# Substitutions in a nanobody designed against a DUF1236 protein

The target is a DUF1236 domain-containing protein from Nitrobacteraceae, possibly just one domain of it. Its site combines largely hydrophobic strands with loops, acidic side chains and a helical arginine.

Target: MGADAKGDKSGSTVGSAPAGGVNLTTEQRTEIRQTVLTANAPRATNVNFAVSVGTVVPRSVHVVEVPQTIVRIHPQWRGYRYFVVNDEIVIVEPRTLKIVAVLDV

Starting nanobody: QVQLVESGGGLVQAGGSLRLSCAASGFTDNNYAVHWYRQAPGKEREWVAAINLRTGTTHYADSVKGRFTISRDNAKNTVYLQMNSLKPEDTAVYYCNVVPLYYDSGGGEYWGQGTQVTVSS

All structures and binding changes here come from computation, not experiment. Numbering is sequential along each chain, without an antibody numbering scheme, and residues are the nanobody's unless marked "target". Each mutant is built on and compared with the template, the best design so far, and replaces it only by ranking higher.

1. Q: What do N31G and V99L do? N31 in CDR1 touches target G20, and V99 in CDR3 touches target S52. A: Predicted binding is greatly reduced. No reliable pose emerges, though leucine may be too large beside target S52.

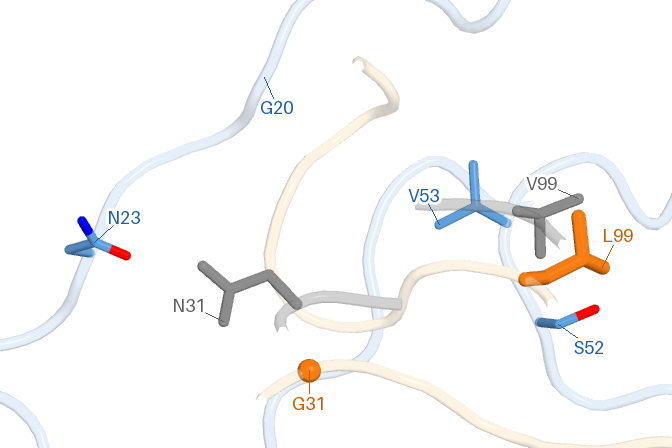
N31G and V99L near target G20 and S52, with old side chains gray, new ones orange and target residues blue. Dashes in these pictures mark polar contacts in a single prediction; some don't hold up in repeat predictions, and the text doesn't count them.

2. Q: How do H59Y and Y102R fare? H59 in CDR2 contacts target V85 and hydrogen-bonds to target N86 and E88, while Y102 lies against target G21 and V22. A: The mutant ranks far lower. Its placement is uncertain, but tyrosine may not reproduce histidine's bonds, and arginine brings charge to a nonpolar patch.

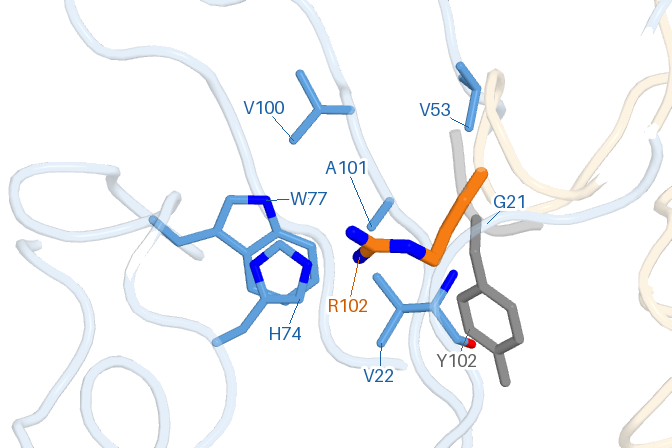
Y102R on the template's pose, near target G21, V22 and A101.

3. Q: What about T58L with E109I? T58 hydrogen-bonds through its backbone to target N86, and E109 has no lasting contact. A: The pair comes out behind in the prediction, without a dependable pose. Neither old side chain has a clear interface role, so the contacts leave this unexplained.

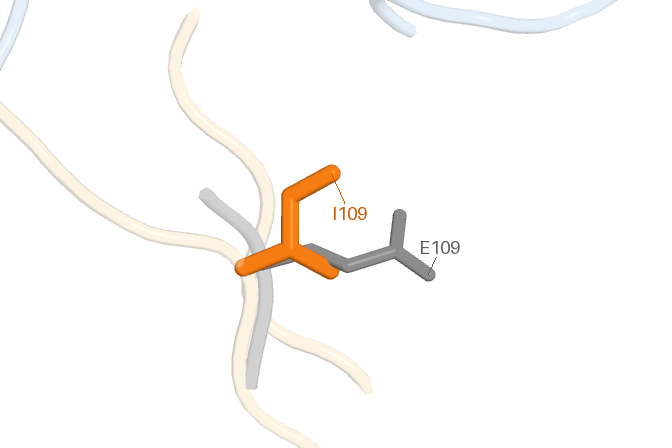
E109I on the template's pose, with no target residue close enough to draw.

4. Q: What happens with G108L and Y110D in CDR3? G108 makes no regular contact, while Y110 rests on target T13. A: The result is a predicted loss. The complex is poorly defined, and losing glycine's flexibility or tyrosine's packing could contribute.

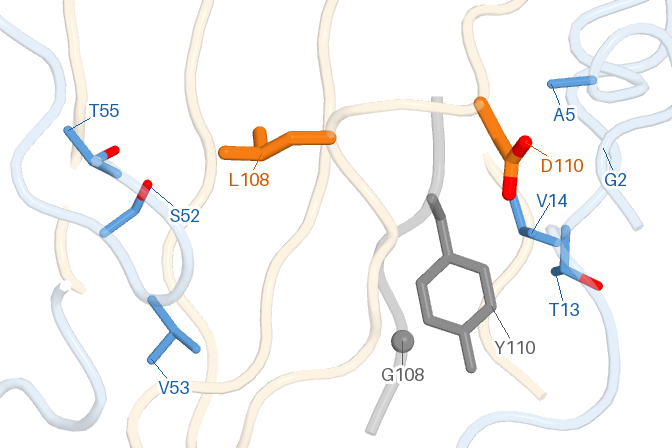
G108L and Y110D on the template's pose, near target T13, V14 and S52.

5. Q: How do R54D and T57S affect CDR2? R54 forms a salt bridge with target D104, despite lying near the positive target R29, and T57 touches target E88. A: Predicted binding falls sharply. No trustworthy pose results, and aspartate would probably repel the acid that arginine attracts.

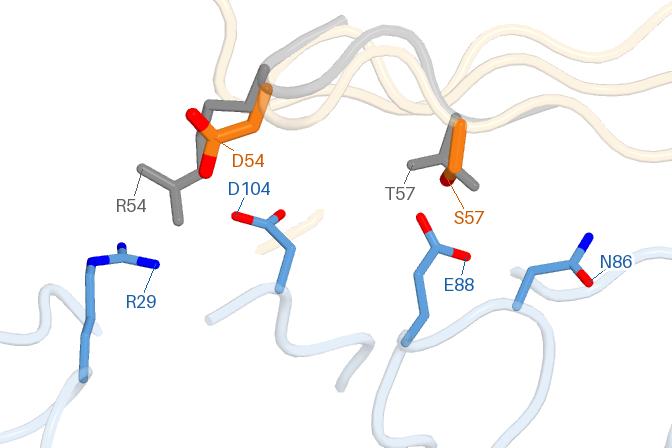
R54D and T57S on the template's pose, near target R29, E88 and D104.

6. Q: What follows from L101F and Y103L? The backbones of L101 and Y103 pair with target V102 and V100, respectively, and Y103 also touches target V53. A: This mutant ranks lower. Its pose is unresolved, but reshaped side chains might disturb that strand-like pairing.

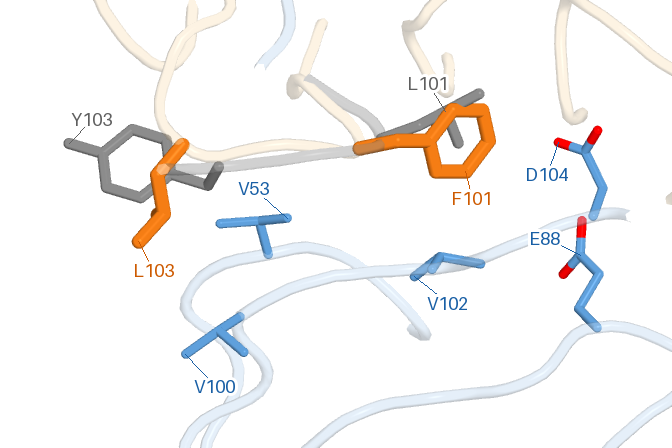
L101F and Y103L on the template's pose, near target V53, V100 and V102.

7. Q: And P100S with D104H? P100 sits against target G20, and the nanobody's D104 has no stable partner. A: There is a large predicted loss, with no convincing pose. Proline's ring may be needed to hold CDR3 in shape.

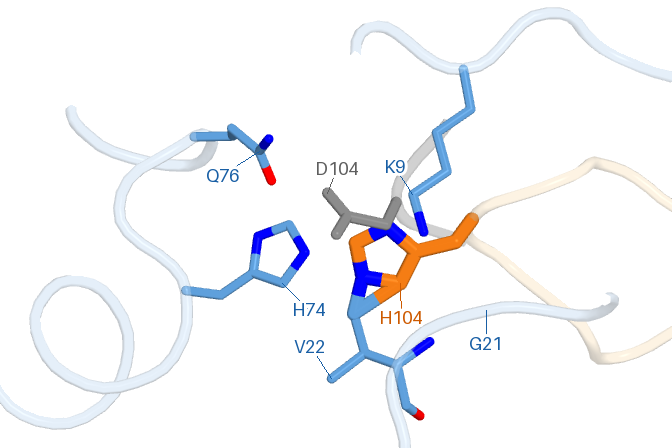
D104H near target G21, V22 and H74.

8. Q: How do P100Y and D104N compare, replacing the same proline by target G20 and the same unpartnered aspartate? A: They come out far behind in the prediction, and placement is again unreliable. Both mutants remove the proline and a negative charge, so either could be responsible.

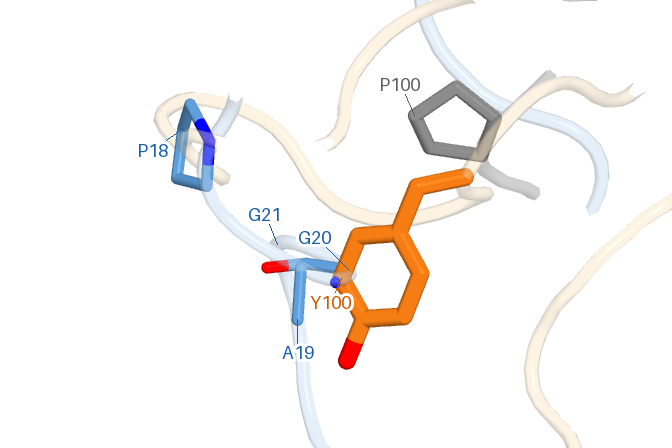
P100Y on the template's pose, beside target P18 to G21.

9. Q: What do T57R and V99A bring? T57 lies against target E88, and V99 against target S52. A: Predicted binding is improved, and both substitutions enter the template. R57 still touches target E88, while A99 only grazes target S52. The nanobody shifts, adding hydrogen bonds from Y60 and D62 to target N46 and N48, while Y103 and Y110 lose packing. Arginine plausibly suits the acidic surroundings and alanine may relieve crowding, but their effects cannot be separated.

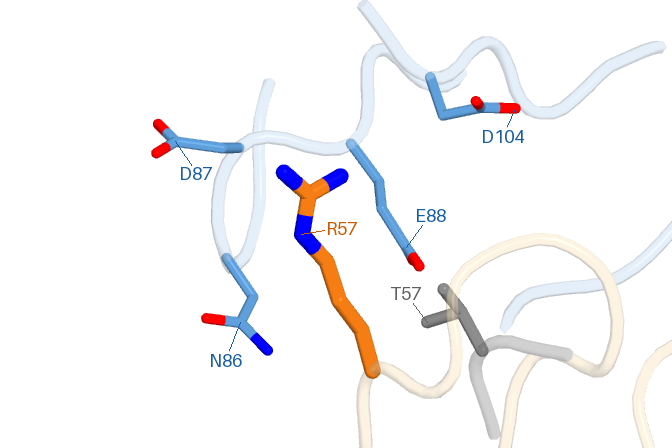
T57R near target N86, D87 and E88.

10. Q: What comes of R57T with D104N? R57 touches target E88, and the nanobody's D104 now touches target G21. A: The mutant ranks much lower. In a shifted pose, T57 still meets target E88, N104 lies against target A19, and Y60's bond is gone. Removing a positive charge near target acids may hurt, though D104N also appeared in the previous large loss.

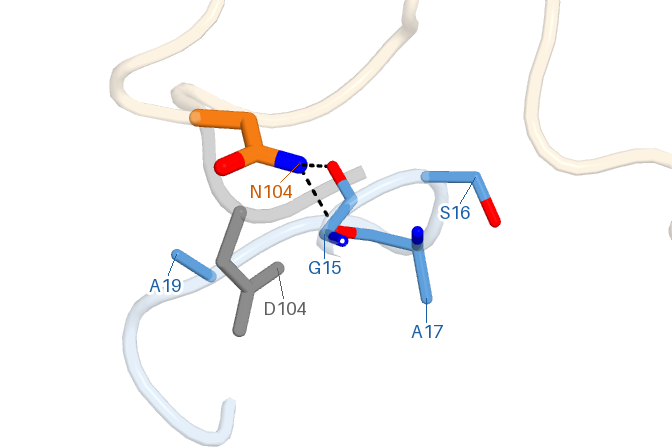
D104N near target S16, A17 and A19, with the template overlaid on the mutant's pose.

11. Q: Where do R54D and A99V lead? R54 bridges to target D104, and A99 skims target S52. A: They give a steep predicted loss and no clear pose. Charge repulsion is again a likely cause, perhaps compounded by the larger valine.

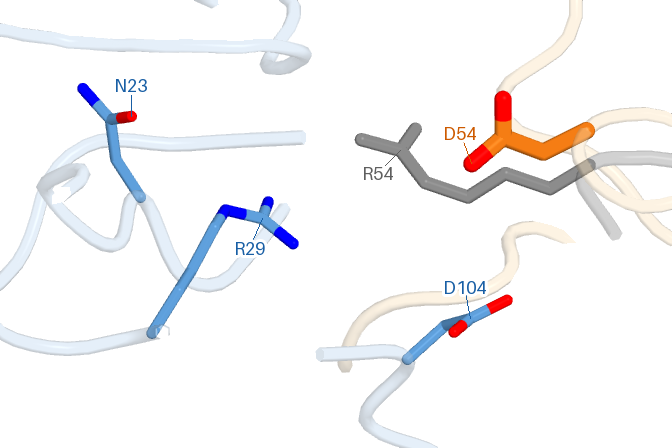
R54D near target N23, R29 and D104.

12. Q: What about R54Y and L101I? R54 holds its salt bridge, while L101 both touches target V102 and pairs with its backbone. A: Predicted binding drops a long way, and the pose is indeterminate. Tyrosine cannot form the bridge, and isoleucine's branching near the backbone may alter the pairing.

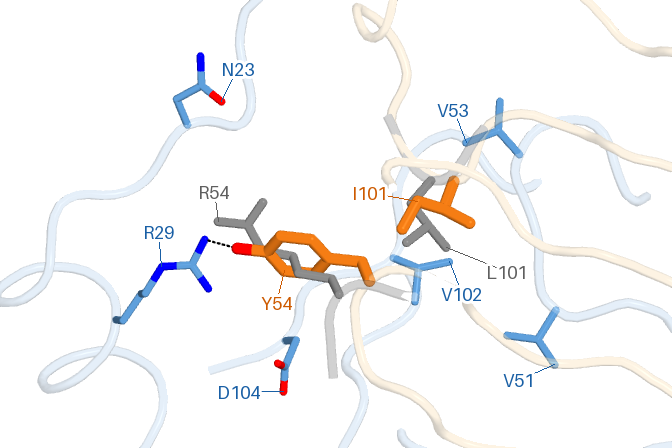
R54Y and L101I near target R29, V102 and D104.

13. Q: How does R54S combine with D104F? R54 pairs with target D104, and the nanobody's D104 rests on target G21. A: The combination ranks lower. The pose moves, S54 has no persistent contact, and F104 reaches target V14. That hydrophobic contact may be too little to replace the salt bridge.

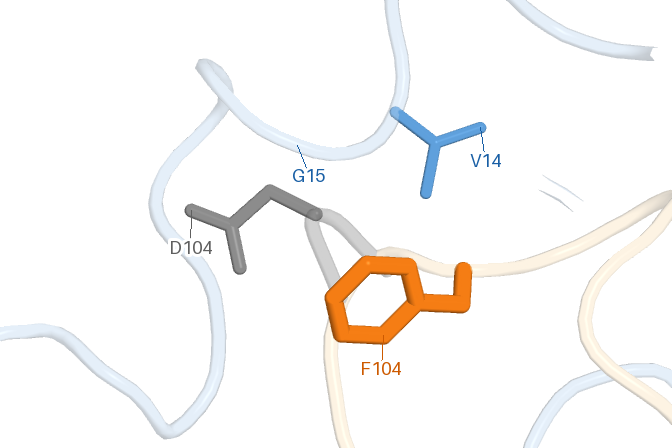
D104F near target V14 and G15, with the template overlaid on the mutant's pose.

14. Q: What do A33M and Y102Q change? A33 in CDR1 brushes target V51 and S52, and Y102 now touches target A101. A: This pair comes out ahead in the prediction and is carried forward. M33 lightly contacts target V51, E88 and V102. Q102 lies against target G21, V22 and A101 and hydrogen-bonds to the backbone of target V22. As the pose shifts, R57 bonds to the backbone of target D87, while Y60 loses its bond. Glutamine's amide may anchor the target loop, although methionine could share the credit.

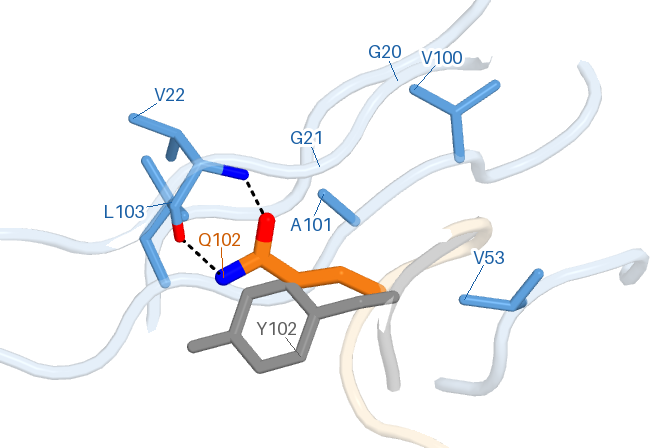
Y102Q near target G21, V22 and A101.

15. Q: What is the effect of T55G and Y103N? T55 touches target D104, while Y103 contacts target V53 and pairs with the backbone of target V100. A: The result is a predicted gain, and the template takes both. G55 scarcely reaches target D104, and N103 keeps the backbone bond while lying against target V100. M33 settles on target V102 and H59 on target V51, although R57 and D62 each lose a hydrogen bond. The smaller residues may together allow a closer fit.

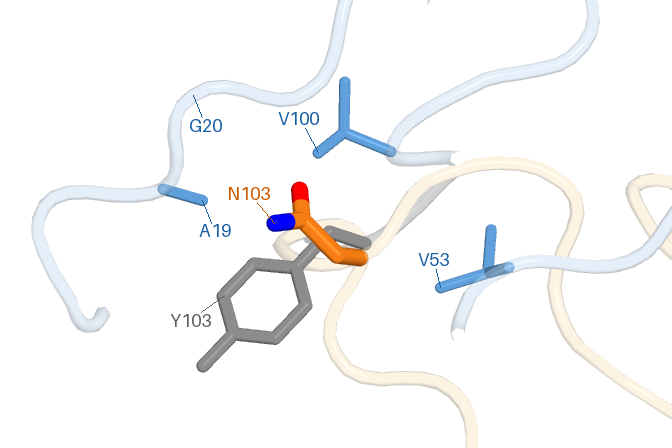
Y103N near target V53 and V100.

16. Q: How do L101P and Q102Y perform? L101 pairs with the backbone of target V102, and Q102 bonds to that of target V22. A: Predicted binding is reduced. P101 retains a backbone bond and Y102 keeps the packing, but the bond to target V22 disappears. The pose shifts, and H35 loses its contact with target A50 and its bond to target S52. The missing hydrogen bonds may explain the decline.

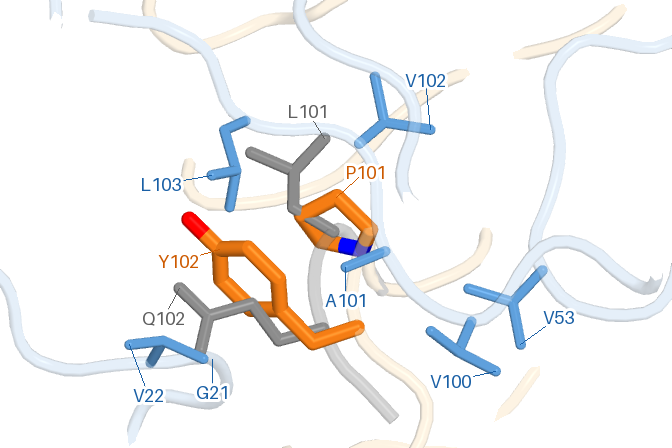
L101P and Q102Y near target V22, A101 and V102, with the template overlaid on the mutant's pose.

17. Q: What happens with N52K and D104T? N52 in CDR2 hydrogen-bonds to target E88 and D104, and the nanobody's D104 grazes target A19 to G21. A: The mutant ranks far lower. K52 forms salt bridges with both acids and R57 gains one with target E88, but R54 loses its bridge, M33 leaves target V102, and T104 has no lasting contact. Lysine may displace useful neighbors, though removing the aspartate could also matter.

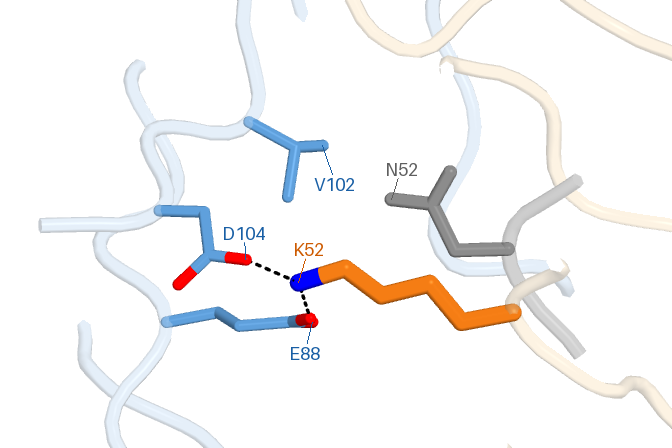
N52K near target E88, V102 and D104.

18. Q: What do L101D and N103Y do? L101 and N103 pair with the backbones of target V102 and V100. A: A large predicted loss follows. Both backbone bonds survive, but the pose shifts, R54 loses its salt bridge and H35 leaves target A50. Aspartate is probably ill-suited to this hydrophobic strand, and tyrosine restores bulk.

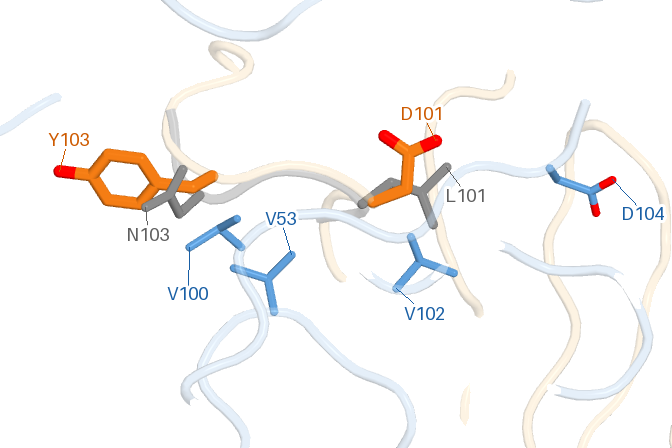
L101D and N103Y near target V100, V102 and D104.

The best design is mutant 15, carrying A33M, T55G, T57R, V99A, Y102Q and Y103N. It ranks far higher than the start, and its interface is confidently predicted.

Final nanobody: QVQLVESGGGLVQAGGSLRLSCAASGFTDNNYMVHWYRQAPGKEREWVAAINLRGGRTHYADSVKGRFTISRDNAKNTVYLQMNSLKPEDTAVYYCNVAPLQNDSGGGEYWGQGTQVTVSS

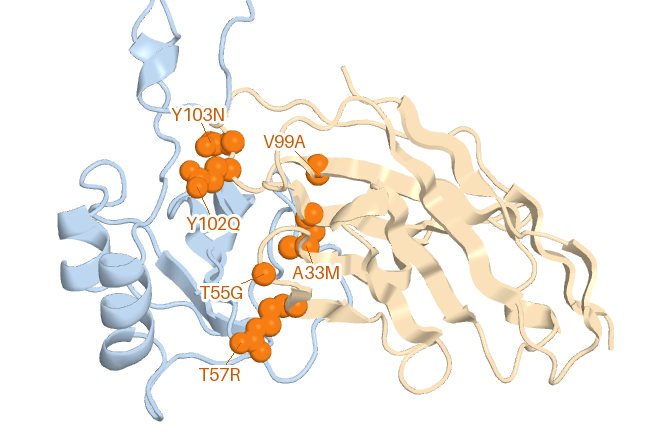
The final complex, with the target pale blue, the nanobody pale orange and substituted side chains as orange spheres.

The predictions favor a CDR3 that pairs with the target's strand through L101 and N103, with glutamine at 102 bonding to the backbone of target V22. They also favor a CDR2 that complements the target's acids: R54 bridges to target D104, R57 bridges to target D87 in the final model, and neutral N52 and H59 hydrogen-bond to target E88. M33 contacts target V102, while H35 and framework W47 and D62 cover the target loop from N48 to S52. Small residues appear to suit positions 55 and 99.

The predictions argue against an acid at 54 or 101, and against lysine at 52 despite its salt bridges. Every mutant replacing R54, P100, L101 or the nanobody's D104 ranks lower, so these are safest retained. Because substitutions always came in pairs, each single-position preference remains an inference.